# Fitting a nanobody to a strand and helix of thioredoxin domain-containing protein 17

How can a binder grip a surface that mixes exposed backbone, aromatic rings and charges of both signs? This site on thioredoxin domain-containing protein 17 presents all three, along a histidine-bearing strand and a neighbouring helix. A binder must shed water from this surface while giving the polar groups it buries new partners.

Target sequence: MVIKHHVEGYDNFRKFIDKFDSKGQVVHVYFCGSKLENGESWCDDCERAKPVIQQELEKADPNSHFVYVEVGDRPTWKDPNCPFRKDPKTKLMVLPTIVRWKCPQRLEGEQCEKPELVNMLFSEED

Starting nanobody: QVQLVETGGGLVQAGGSLRLSCAASGRTASRDSIAWFRQAPGTEREFVALINYRGSTLYADSVKGRFVISRDNDKNMAYLQMNSLKSEDTAIYYCGALAVSYVAPDYVGKFVDYWGQGTQVTVSS

Residues are numbered sequentially along each chain, not by an antibody scheme. Every structure and outcome here is a computer prediction, not a laboratory measurement. Each candidate is built from and compared with the current lead, which is initially the starting nanobody. Edits always refer to the binder.

## 1. Y102D

Binder Y102, in CDR3, rests against target K4, H5 and H6 and makes a backbone-to-backbone hydrogen bond with H6. This candidate substitutes aspartate.

Predicted affinity is about the same, and the lead is unchanged. However, the nanobody docks differently. D102 now touches target W42 and C43, forms backbone hydrogen bonds with W77 and L95, and sits near the like charge of D45. The tie therefore does not show that aspartate suits the original site.

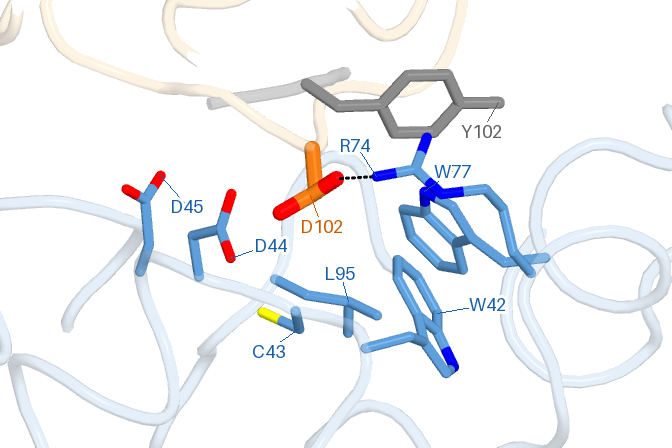
Y102D near target W42, C43, D45, W77 and L95, with the old binder laid onto the new pose; in close-ups the old side chain is gray, the new one orange and target residues blue. Only one of the repeated predictions is pictured each time, with dashes for its possible hydrogen bonds; only those that persist from model to model count as bonds in the text.

## 2. A99E + Y102W + Y107S

All three edits fall in CDR3. Binder A99 only grazes target N12, Y102 lies along the target strand, and Y107 nestles against target H5, F20 and H65.

Together they are predicted to be severely damaging, and the candidate is dropped. The model finds no reliable binding arrangement, and no single edit can be blamed.

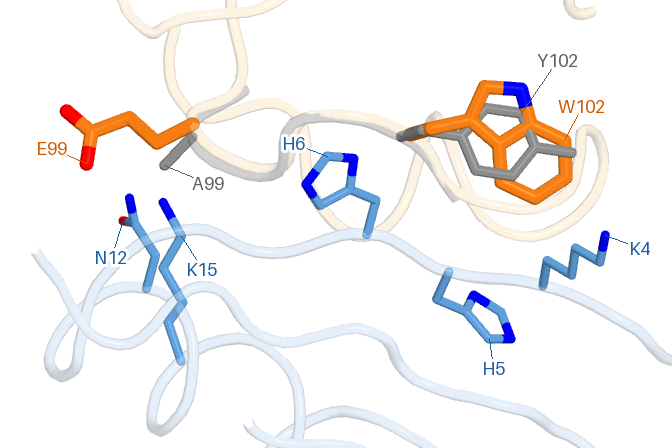
Y102W and A99E beside target K4, H5, H6, N12 and K15.

## 3. Y107T

Here binder Y107 alone changes, trading the ring that meets target H5, F20 and H65 for a short, branched threonine.

The candidate is far less likely to bind, by the model, so the lead stays. No convincing pose emerges. Threonine has a hydroxyl but probably lacks the reach and broad face to span these target rings.

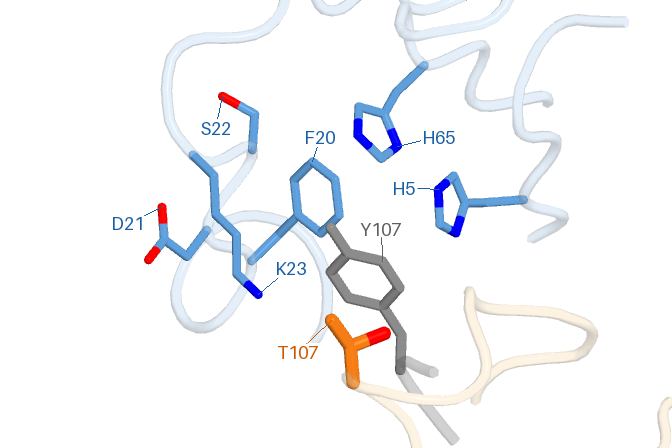
Y107T with target H5, F20, D21 and H65.

## 4. A104G

Binder A104, in CDR3, hydrogen-bonds to target H5 through its backbone. Glycine removes its methyl group.

The edit is predicted to boost binding, and this candidate becomes the current lead. G104 keeps the H5 bond and adds a backbone-to-backbone hydrogen bond with target K4, although binder V100 loses contact with target F16. Glycine's small size and conformational freedom plausibly let the loop pair more closely with the strand.

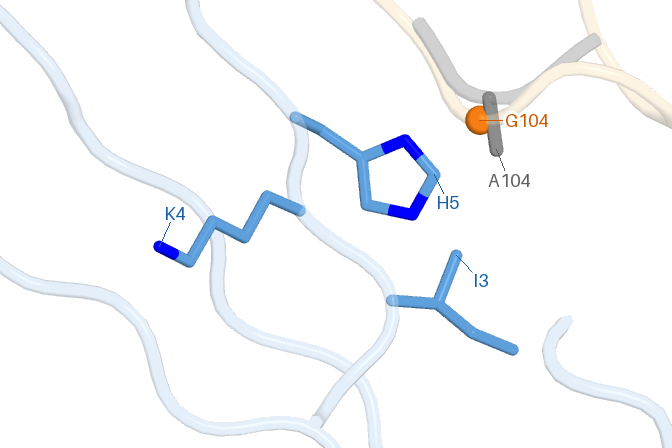
A104G next to target I3, K4 and H5.

## 5. D32Y + S33T + I34M

Binder D32, S33 and I34 are consecutive CDR1 residues, none in persistent contact with the target.

Predicted affinity is higher, and all three edits join A104G in the current lead. The new residues make no lasting target contact either, so contacts do not explain the gain. An indirect effect on loop shape is possible, but the edits' separate contributions are unknown.

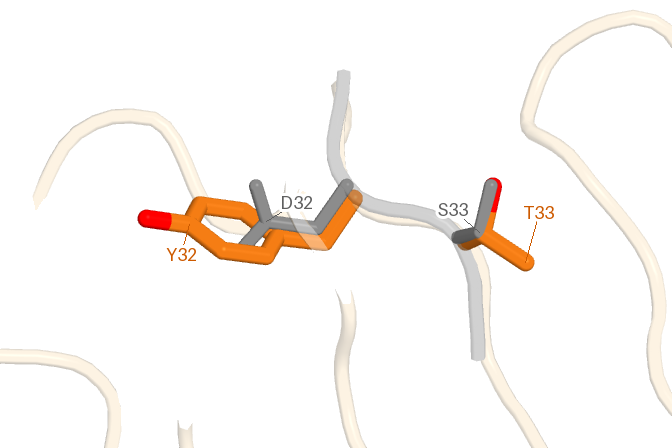
D32Y and S33T, with no target residue close enough to be drawn.

## 6. Y107L

In the current lead, binder Y107 lies against target H5, F20 and H65 and also hydrogen-bonds to the backbone of target D21. Leucine offers a nonpolar, nonaromatic replacement.

The model expects diminished binding, so tyrosine stays. L107 reaches only target F20, and binder F111 loses its own contact with that ring. Hydrophobicity apparently replaces just part of what tyrosine's ring and hydroxyl provide.

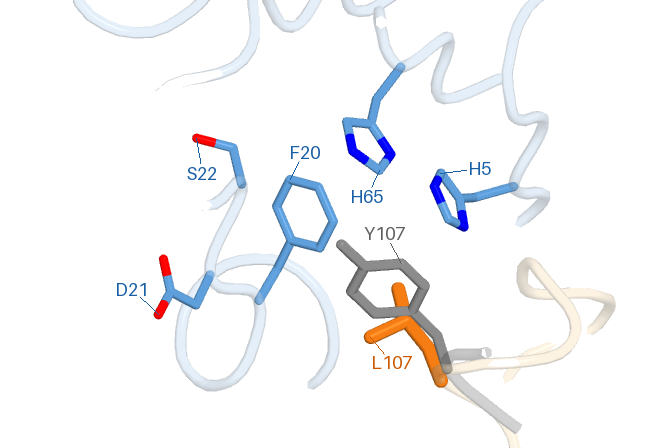
Y107L among target H5, F20, D21 and H65.

## 7. Y107R

Arginine now replaces binder Y107 in the same niche, formed by target H5, F20, H65 and the D21 backbone.

Predicted affinity is much lower, and the lead stands. The model cannot place this candidate with confidence. Arginine has length and hydrogen-bond donors, but a flexible, charged chain is probably a poor substitute for a rigid ring here.

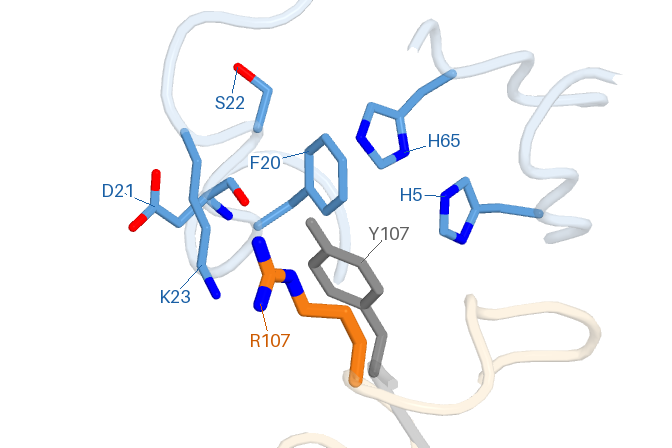
Y107R, laid onto the earlier design's pose, near target H5, F20, D21 and H65.

## 8. R31V

Binder R31, in CDR1, forms a salt bridge with target E8. Valine is short and uncharged.

This edit is predicted to diminish binding and is not kept. V31 has no sustained contact with the target. The lost charge pairing is the likely cause, even though binder Y53 and R54 also engage target E8 in the lead.

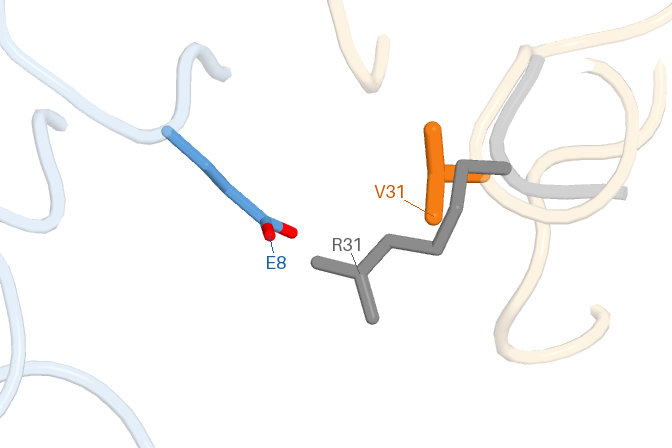
R31V and target E8.

## 9. Y102L

In the current lead, binder Y102 leans on target K4 while its backbone pairs with target H6. This candidate puts leucine there.

The model finds the change strongly damaging, and Y102 remains. L102 retains the backbone bond but not the K4 contact. Binder S101 switches a hydrogen bond from target H6 to E8, binder R31 loses its salt bridge, and binder V100 leaves target V7. The tyrosine side chain may help position the whole loop along the strand.

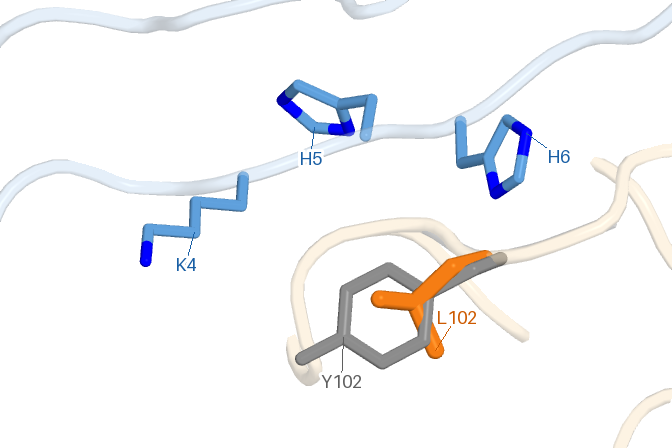
Y102L alongside target K4, H5 and H6.

## 10. S101I

Binder S101, in CDR3, touches target H6, pairs with its backbone and makes a further hydrogen bond to it. Isoleucine adds bulk and removes the hydroxyl.

The swap is predicted to be tolerated, with no clear gain, so the lead keeps serine. I101 preserves the backbone pairing and sits against target H6 and E8. Meanwhile, binder Y53 and R54 stop packing against target E8 and K35, respectively. Gains and losses may cancel, and the hydroxyl appears dispensable.

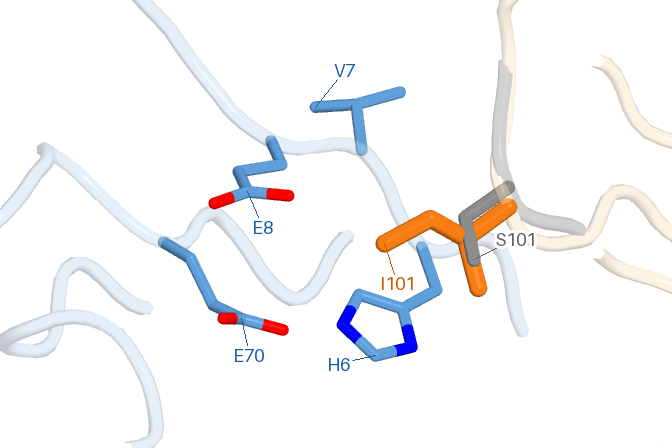
S101I with target H6, V7, E8 and E70.

## 11. Y102T + K110W + D113T

Binder Y102 engages target K4 and H6. Further along CDR3, K110 makes a backbone hydrogen bond to target K19, and D113 forms a salt bridge with target K15.

This combination is much less likely to bind, by the model, and is set aside. It yields no dependable pose. Losing Y102 could suffice, given the leucine result, but the other edits are not tested separately.

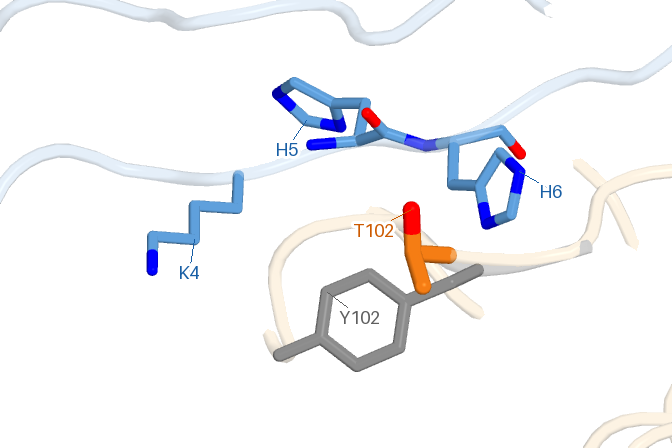
Y102T, laid onto the earlier design's pose, by target K4, H5 and H6.

## 12. F111V

Binder F111, in CDR3, covers target F16, K19 and F20 at the helix. Valine keeps the position nonpolar but makes it smaller.

Predicted affinity falls sharply, leaving the lead in place. V111 touches only target F16. Binder Y107 loses its bond to target D21, binder R54 leaves target K35, and binder S101 trades a hydrogen bond to target H6 for one to E8. Valine seems too small to bridge this patch, and the rest of the interface shifts.

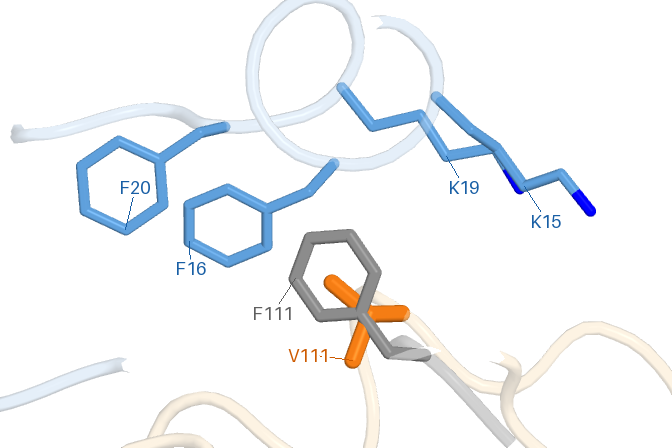
F111V facing target K15, F16, K19 and F20.

## 13. Y102D

Aspartate again replaces binder Y102, which contacts target K4 and H6, this time in the lead carrying A104G and the CDR1 edits.

The edit is predicted to diminish binding greatly and is discarded. No trustworthy pose is found. Like leucine, aspartate probably cannot supply the ring's packing. Its earlier tie involved a different pose and a lead with lower predicted affinity.

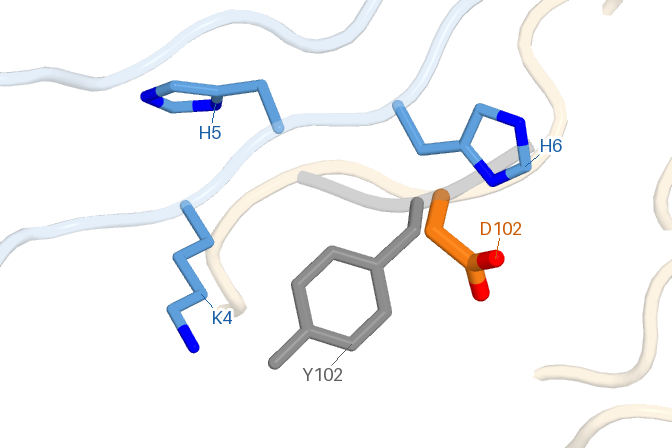
Y102D with target K4, H5 and H6.

## 14. Y53W + S101G + F111I

Binder Y53, in CDR2, touches and hydrogen-bonds to target E8. Binder S101 pairs with target H6, and F111 covers target F16, K19 and F20.

The model rates this candidate far less likely to bind, so the lead holds. Its placement on the target is unresolved. Losing the F111 ring would fit the valine result, but any of the edits could contribute.

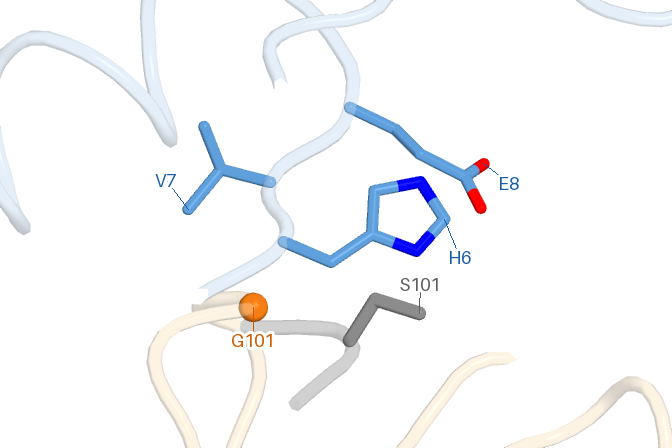
S101G, laid onto the earlier design's pose, near target H6, V7 and E8.

## 15. S101G + G104A + G109A

In CDR3, binder S101 bonds with target H6, G104 bonds with target K4 and H5, and G109 has no regular target contact.

Predicted affinity is lower, and the edits are not adopted. G101 only brushes target H6, A104 keeps the H5 bond but lacks the K4 pairing, and A109 makes no steady contact. Binder A99 and V100 gain contacts with target N12 and K15, while target K4, V7 and K35 lose packing partners. Looser strand pairing is a plausible cause, though it cannot be assigned to one edit.

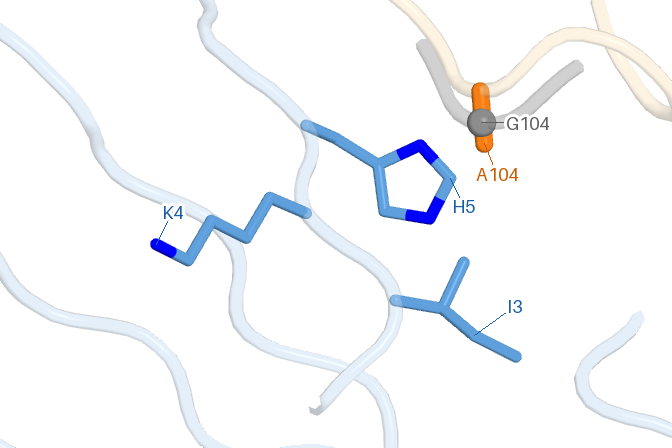
G104A beside target I3, K4 and H5.

## What this target wants from a binder

The best design carries D32Y + S33T + I34M + A104G. Its predicted affinity is far higher than that of the starting nanobody, and its modelled interface is moderately confident.

Final nanobody: QVQLVETGGGLVQAGGSLRLSCAASGRTASRYTMAWFRQAPGTEREFVALINYRGSTLYADSVKGRFVISRDNDKNMAYLQMNSLKSEDTAIYYCGALAVSYVGPDYVGKFVDYWGQGTQVTVSS

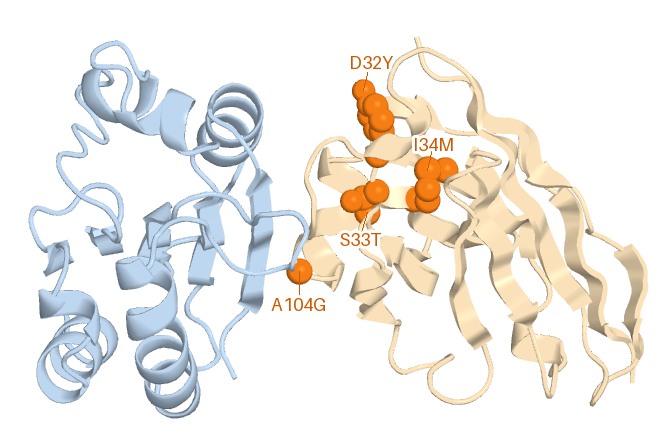
The whole final complex, with the target pale blue, the binder pale orange and side chains that differ from the start as orange spheres.

The predictions favor a CDR3 that pairs its backbone with target K4 and H6, helped by glycine at binder position 104. Binder position 101 accepts serine or isoleucine, both of which preserve that pairing. Aromatic side chains appear to anchor the loop: binder Y102 against target K4, binder Y107 among target H5, F20 and H65, and binder F111 across target F16, K19 and F20.

Around this core, the model favors a positive side chain at binder position 31 to meet target E8, and it prefers the CDR1 trio Y32, T33 and M34 as a set. Salt bridges from binder R54 to target E8 and E70, and from binder D113 to target K15, are present but not tested alone.

The predictions argue against removing the R31 charge or exchanging the three anchoring rings for aliphatic, small polar or charged side chains. They also caution against reading an unchanged outcome as tolerance when the binder has moved to a different pose.